Refining a minibinder against a type III restriction endonuclease

The target is subunit R of a type III restriction endonuclease from Pseudomonadota, possibly just one domain of it.

Target sequence: MLEHYWIDDTTEFESVVRQGFSEIKGATHTTDDEPPLDFRVAPSDKSNMARYLFAGFNKCLTNVARFHSDSERRLVVILEREAQKWFRPAKGQFQIFYRSGNDLREYVPDFVAETNTEILMLEPKMATQLKDPEVLAKQAAAVEWCAVASKHAATCDSKPWRYVLIPHDQITDNMAIDFWSRLLGNRIA

Starting binder: MSEAEENFLKSYSQMTKFLKLISRKLERNGSEDPKEFLKEFIEIFGPENIDPILLEDFFEEIR

This is the structural model for those sequences.
């Protein structure tokens, strides 16, 4: 809990951000009258997970988050137990690009998680999609980014990066993060 | 320096700053300047990329 306030600068900064907020806030409402759900509890209707806000995180920058599937929520249960910190990236932050037909598109990782030894770029995906050419193109671009990042990190005494594509059916309550690294990561053992 | 190398370094630096910002949030139990943290958070993410409900909730936690 914060005991000190930024009296003058906080008031001005908060006013500017809230003005920008007002201009954006009129966008979409999916479940705007419902309180956030505890992330540990599966919602009763999983067919449109993106409509729910989840809360209760201890290791994320934001106090609430949206998930695209119940598998993502279950992944976060594991991350909150076993990672040091995690977040969901936004467009433009990584600028990882892959080719989709004639187009160059940005890959935005679903999750980034830091462990004691490494930083994981995590992509949960349905098992039926694992051989989709677009999924494979994203994977190739992400693996390359992680390889470059790991080489750079070694020069700075920083943790290596690894891409992990996780089939939804491999996300279980008792799974350890190093299990994914051992089975599905881009790291060579 | 090539354009690809510049792009990588900017993105890597941004990710490094973001991971440090999360660490500072987690360690912030009463001692870090909340204004500086909020400013860096908004600058890294960009206000247009943040769900307004998340920003409002964050302000409540920082206040």
């Amino acid at each position: 809990m914060l005991e000190h306030y930024w009296i003058d600068d906080t008031t001005e900064f908060e006013s500017v951000v809230r003005q920008g907020f007002s201009e954006i806030k009129g966008a979409t409402h999916t479940t705007d009258d419902e309180p956030p759900l505890d992330f540990r509890v599966a919602p009763s209707d999983k067919s449109n997970m993106a409509r729910y806000l989840f809360a209760g995180f201890n290791k994320c920058l934001t106090n609430v988050a949206r998930f695209h599937s119940d598998s993502e929520r279950r992944l976060v249960v594991i991350l909150e137990r076993e990672a040091q910190k995690w977040f969901r990236p936004a467009k433009g932050q990584f600028q990882i690009f892959y080719r989709s037909g004639n187009d160059l598109r940005e890959y935005v990782p679903d999750f980034v998680a830091e462990t004691n030894t490494e930083i994981l770029m995590l992509e949960p995906k349905m098992a039926t999609q694992l051989k989709d050419p677009e999924v494979l193109a994203k994977q190739a671009a992400a693996v390359e980014w992680c390889a470059v990042a790991s080489k750079h990190a070694a020069t700075c005494d920083s943790k290596p990066w690894r891409y992990v594509l996780i089939p939804h059916d491999q996300i279980t309550d008792n799974m350890a993060i190093d299990f994914w690294s051992r089975l599905l990561g881009n790291r060579i053992a | 320096m090539s354009e690809a190398e510049e792009n990588f370094l900017k993105s890597y630096s941004q990710m490094t700053k973001f991971l440090k910002l999360i660490s500072r949030k987690l360690e912030r139990n009463g001692s870090e300047d909340p204004k500086e943290f909020l400013k860096e958070f908004i600058e890294i993410f960009g206000p247009e990329n943040i769900d307004p409900i998340l920003l409002e909730d964050f302000f409540e936690e920082i206040r």

Every structure and outcome here is computed, and none is measured in a lab.

Can you tell me whether F37Y, in the binder's second helix, improves affinity? No, predicted affinity is steady. F37 rests against the target's L61, while tyrosine finds no lasting partner, so this contact seems dispensable. The starting design remains the template, the running best on which each round builds.

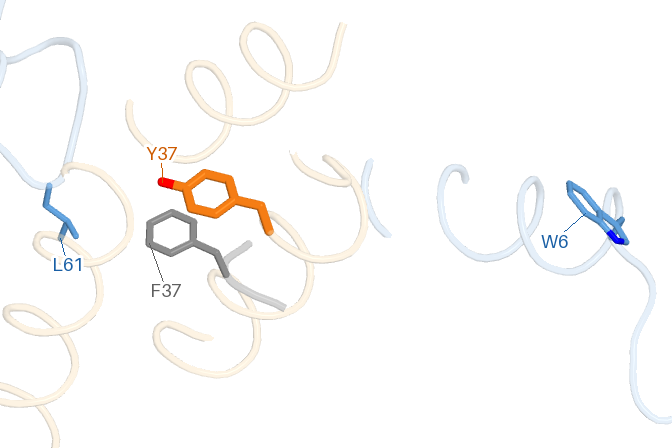
F37Y near the target's W6 and L61, with the old side chain in gray, the new one in orange and target residues in blue. Throughout, dashed lines are the polar contacts of just the one model drawn; a bond that most other predictions lack is treated as absent in the text.

Is it worth trying L19Y in the first helix with P52V in the third? Probably not; binding is predicted to fall sharply. L19 nestles among the target's K85, F87 and I119, and P52 meets its F21, I24 and K25. After the swaps, the binder has no reliable placement. Tyrosine may be too bulky, or losing proline may disturb the third helix, but this round cannot separate the two.

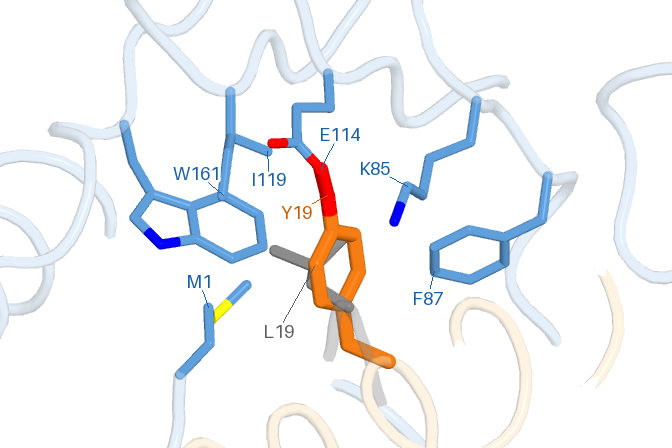
L19Y beside the target's K85, F87 and I119.

What happens when L26A goes into the first helix and P34H into the second? Predicted affinity holds steady. Alanine gives up leucine's contact with the target's K59, and position 34 has no lasting partner either way. The binder shifts and its I22 reaches the target's C60, which may compensate. The template stays.

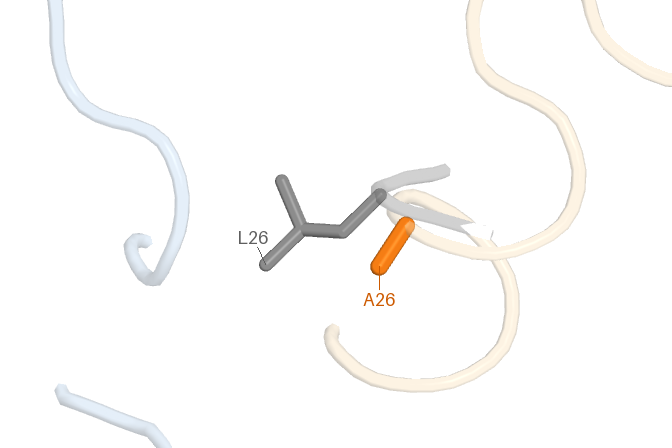
L26A, with no target residue close enough to draw.

Does affinity improve with L26I in the first helix plus L55V and E61M in the third? Yes, the prediction improves. I26 keeps the contact with the target's K59, while V55 lets go of its F21. Where glutamate only grazed the target's N63, M61 forms a backbone hydrogen bond with it and lies against the target's I24, K25 and T28. The binder shifts, and its D57 forms a salt bridge with that same lysine. Methionine's flexible, greasy chain plausibly suits this patch, though no swap earns the credit alone. All three enter the template.

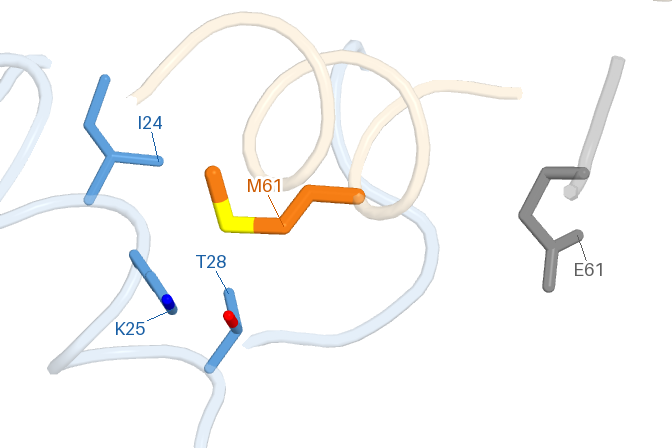
E61M by the target's I24, K25 and T28.

How about E5D and F8Y in the first helix: worth it? Probably not; binding is expected to fall. Position 5 has no lasting contact before or after. F8 sits against the target's W145, V148 and A149, and tyrosine loses A149 as the binder shifts. The added hydroxyl may fit this nonpolar patch poorly.

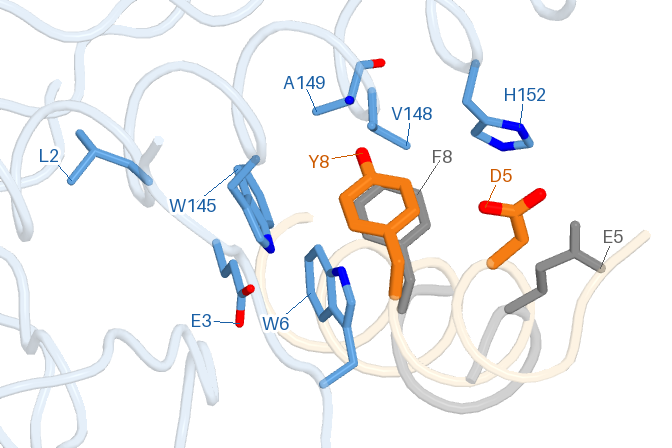
F8Y and E5D, with target residues including W145, V148 and A149.

What do A4Q and R63Q, at opposite ends of the binder, do to affinity? It holds steady in the prediction. Position 4 stays peripheral. The binder's Q63 gains a backbone hydrogen bond to the target's N63, which arginine only brushed, but the binder's K25 loses one to the target's L61. The trade may simply cancel.

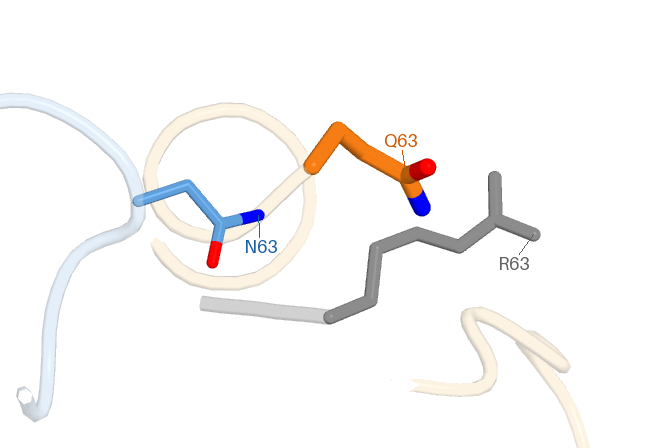
R63Q next to the target's N63.

Could you tell me whether A4I in the first helix and M61I in the third improve affinity? No, computed affinity is steady. I4 finds no lasting partner, and I61 keeps only the target's T28 from methionine's set of contacts. That so much can go without a clear cost cautions against crediting M61 for the earlier gain.

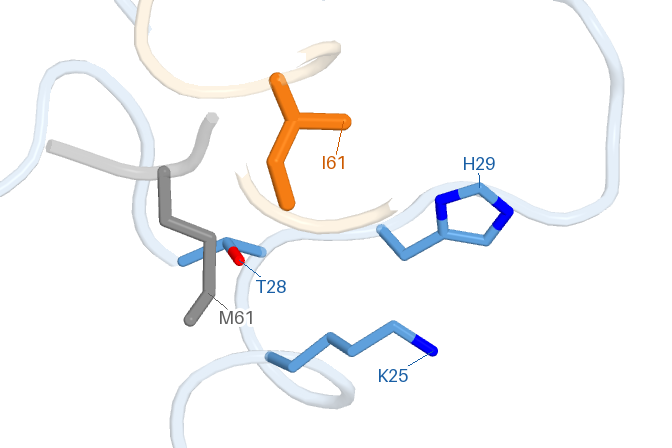
M61I near the target's K25, T28 and H29.

Are E3R, E5R and Y12M worth making in the first helix? Probably not; weaker binding is predicted. R3 settles against the target's D8, and R5 only skims its W6. Y12 lies on the target's A149, H152 and W161, whereas methionine exchanges W161 for W145. A flat aromatic ring may fill that site better, although the two charge reversals could also be responsible.

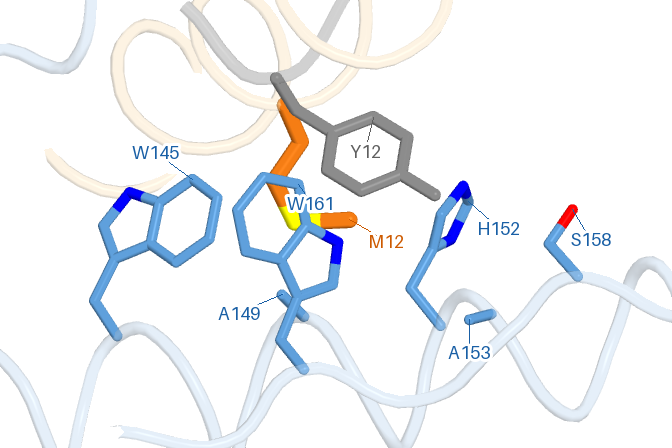
Y12M among the target's W145, A149, H152 and W161.

What happens with A4R, E5D and K10F, again in the first helix? Predicted affinity holds steady. R4 and D5 have no lasting partners. K10 touches the target's F13 and forms a salt bridge with its E14, and phenylalanine gives up both, so those contacts appear optional. E5D's harmlessness here also points toward F8Y as the earlier problem.

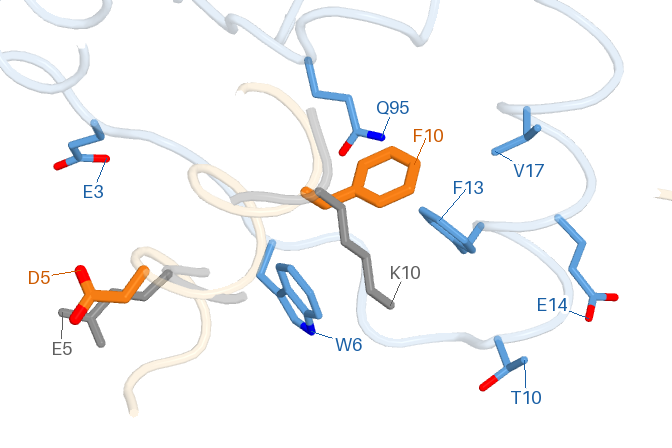
K10F and E5D, with target residues including F13, E14 and Q95.

Do the first-helix swaps L9V, K10S and L19S improve affinity? No, predicted affinity drops. V9 loses the target's H152, and S10 loses its F13 and E14. S19 hydrogen-bonds to the target's K85 but abandons leucine's packing against K85, F87 and I119. Since K10 has already proved replaceable, the lost nonpolar contacts at 9 and 19 are the likelier cause.

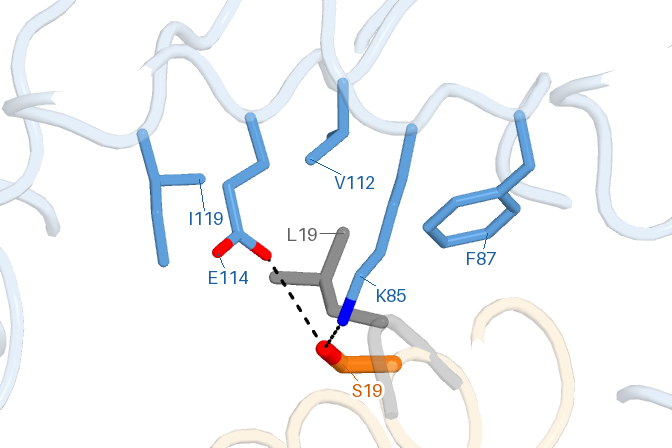
L19S facing the target's K85, F87 and I119.

Would N7V and M15W in the first helix pay off? Probably not; binding is predicted to fall. V7 loses asparagine's contact with the target's F13. W15 keeps methionine's partners on the target, F87, Q93, F94 and W161, and adds P89 and a hydrogen bond to the Q93 backbone. Yet the binder shifts, and its S11 comes away from F94. Tryptophan may crowd the pocket, though N7V could share the blame.

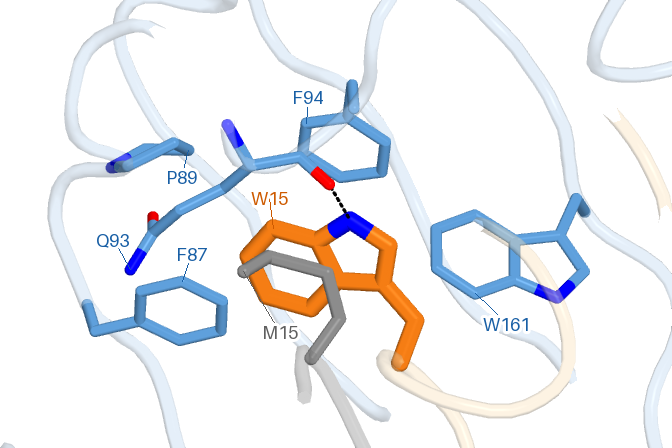
M15W among the target's F87, P89, Q93, F94 and W161.

What happens to affinity when A4K, L19I and L21Y enter the first helix? The prediction holds steady. K4 gains a salt bridge with the target's E144, and Y21 leans on its L61, which leucine only grazed. I19 keeps the target's K85 and I119 but loses F87 and the backbone hydrogen bond. Gains and losses may balance, or isoleucine may simply be an adequate stand-in.

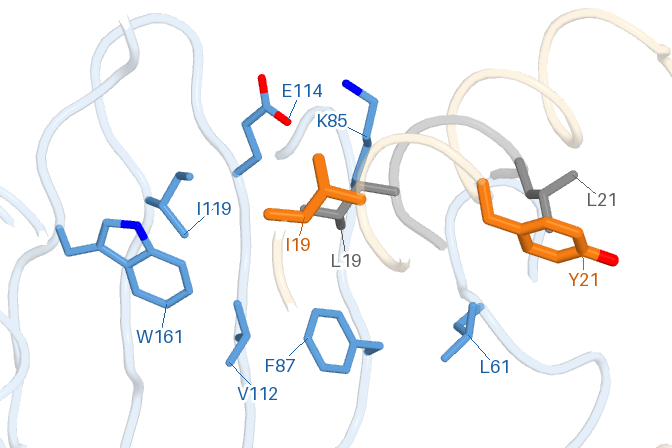
L19I and L21Y, with target residues including L61, K85 and I119.

Can you say whether S23D, in the first helix, improves affinity? No, it is predicted to stay level. Serine's hydrogen bond to the target's K85 becomes a salt bridge, but the binder shifts and its L19 loses a backbone hydrogen bond to that lysine. The charge pair brings no evident net benefit, so the template is unchanged.

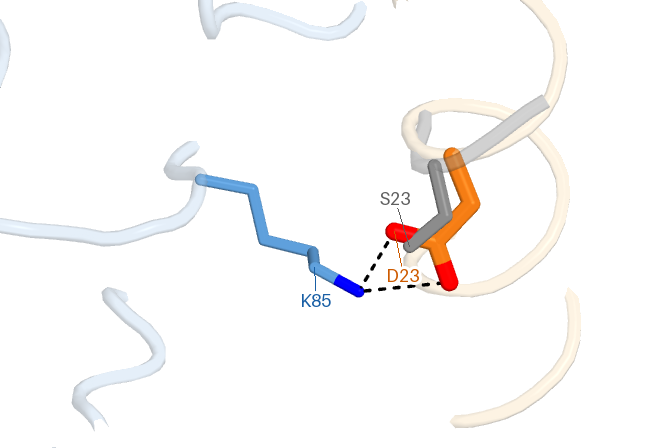
S23D beside the target's K85.

Is F41Y in the second helix worth it? Probably, yes. A gain in binding is predicted. In the template, F41 has no lasting target contact, while tyrosine's hydroxyl hydrogen-bonds to the target's Q93. Other contacts rearrange as the binder shifts, but this swap is made alone and earns the credit, plausibly through that bond. Y41 joins the template.

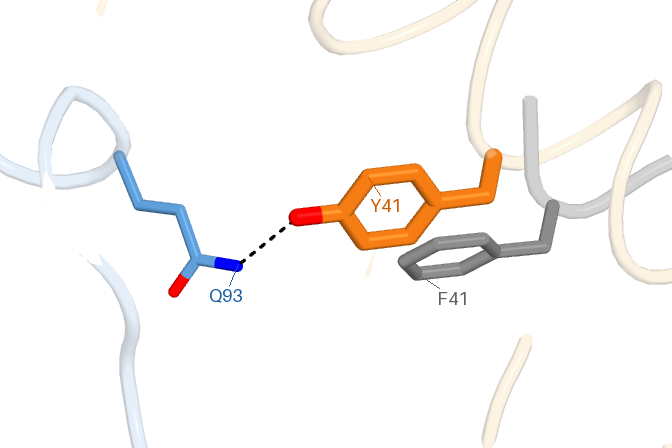
F41Y with the target's Q93.

What comes of M15L in the first helix with K35I in the second? Predicted affinity rises. L15 keeps the target's F87, F94 and W161 and trades Q93 for W145, so all its partners are now aromatic. I35 stays on the target's F13 but loses its Y5 and the salt bridge to its D9. The binder's Y12 also regains the target's W161. Compact nonpolar side chains may suit both sites, though their shares are unknown. Both swaps join the template.

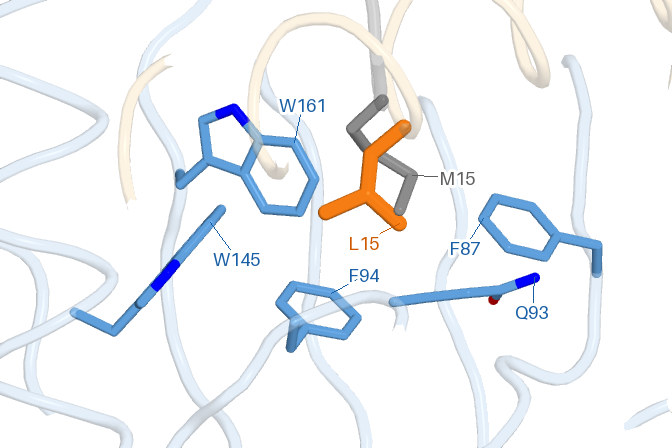
M15L among the target's F87, F94, W145 and W161.

Does F45E, in the second helix, improve affinity? No, predicted affinity drops steeply. F45 covers the target's G92 and Q93, whereas glutamate holds nothing steadily and the binder adopts a different pose. The ring probably helps seat the binder against this loop in a way a charged side chain cannot.

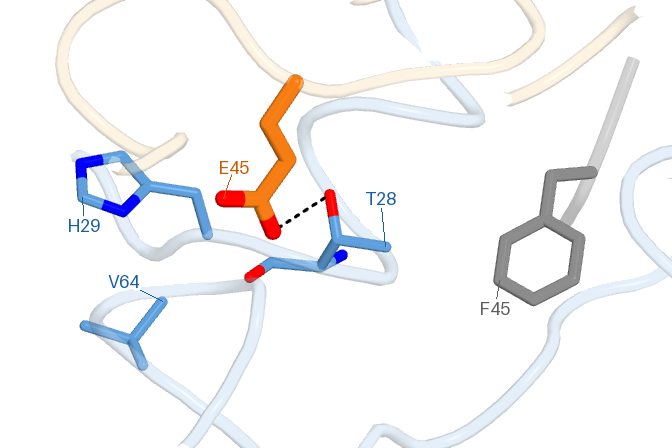
F45E, with the target's T28, H29 and V64.

Is V55N in the third helix worth a try? Probably not; a large loss of binding is predicted. In the current template, V55 sits against the target's G20 and I24. Asparagine loses both, the binder shifts, and its L38, Y41 and F45 each lose a contact. A polar amide seems ill suited to this nonpolar stretch of target helix.

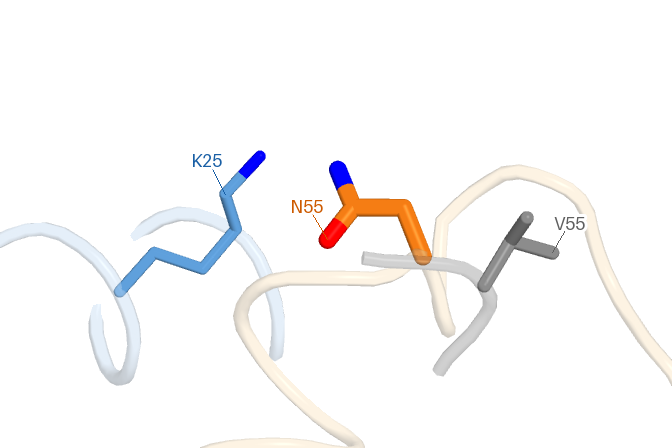
V55N near the target's K25.

What happens with G30F in the loop after the first helix and E60Y in the third helix? Predicted affinity falls. F30 gains the target's N58 and C60, where glycine had no partner. Y60 keeps the target's P36 and V64 and exchanges L53 for N63. Farther away, the binder's Y12 and L15 both lose the target's W161, and L15 also loses F87. Added bulk may pull the first helix from its seat, but the local contacts alone do not explain the drop.

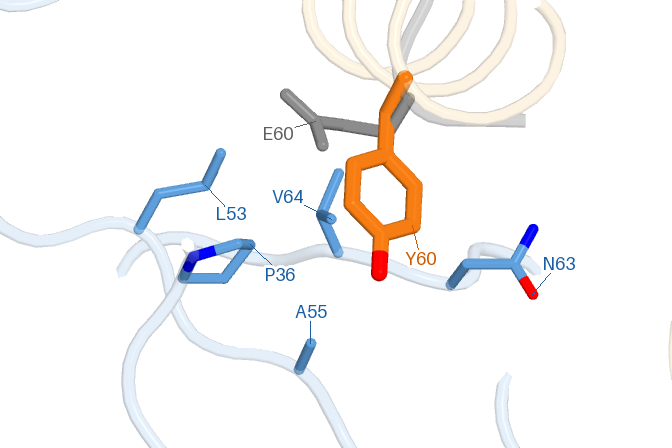
E60Y near the target's P36, L53, N63 and V64.

The best design overall carries L26I, L55V, E61M, F41Y, M15L and K35I. It is predicted to bind far better than the starting design, with a confidently modelled interface.

Final binder: MSEAEENFLKSYSQLTKFLKLISRKIERNGSEDPIEFLKEYIEIFGPENIDPILVEDFFEMIR

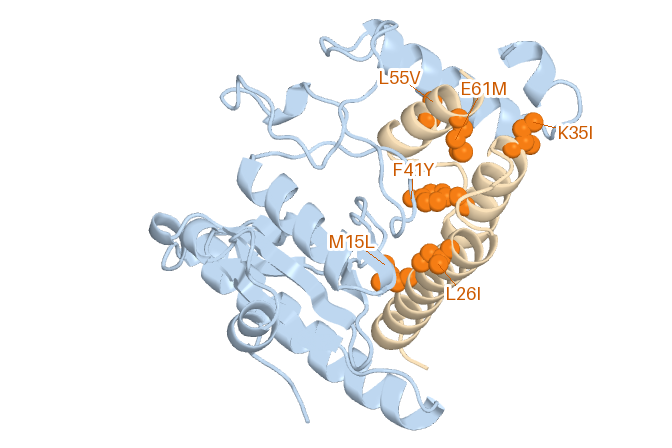
The final complex, with the target in pale blue, the binder in pale orange and side chains that differ from the start as orange spheres.

For this target, the predictions favor a first helix with a well-fitted nonpolar face. That means aromatic rings at binder positions 8 and 12 against the target's helix from W145 to H152, leucine at 15 among its aromatic residues, and leucine or isoleucine at 19 by its I119. The binder's F18 and I22, never varied, extend this face over the target's L61 and F87. Much of the evidence here comes from combined swaps.

Single swaps give the clearest preferences: tyrosine at binder position 41 to hydrogen-bond with the target's Q93, phenylalanine at 45 against its G92 and Q93, and a nonpolar side chain such as valine at 55 against its G20 and I24. Binder positions 4, 10, 23 and 37 look forgiving, and added salt bridges bring no clear predicted gain on their own. The predictions argue most strongly against glutamate at 45 and asparagine at 55, and more tentatively against tyrosine at 8, tryptophan at 15, and either tyrosine or serine at 19.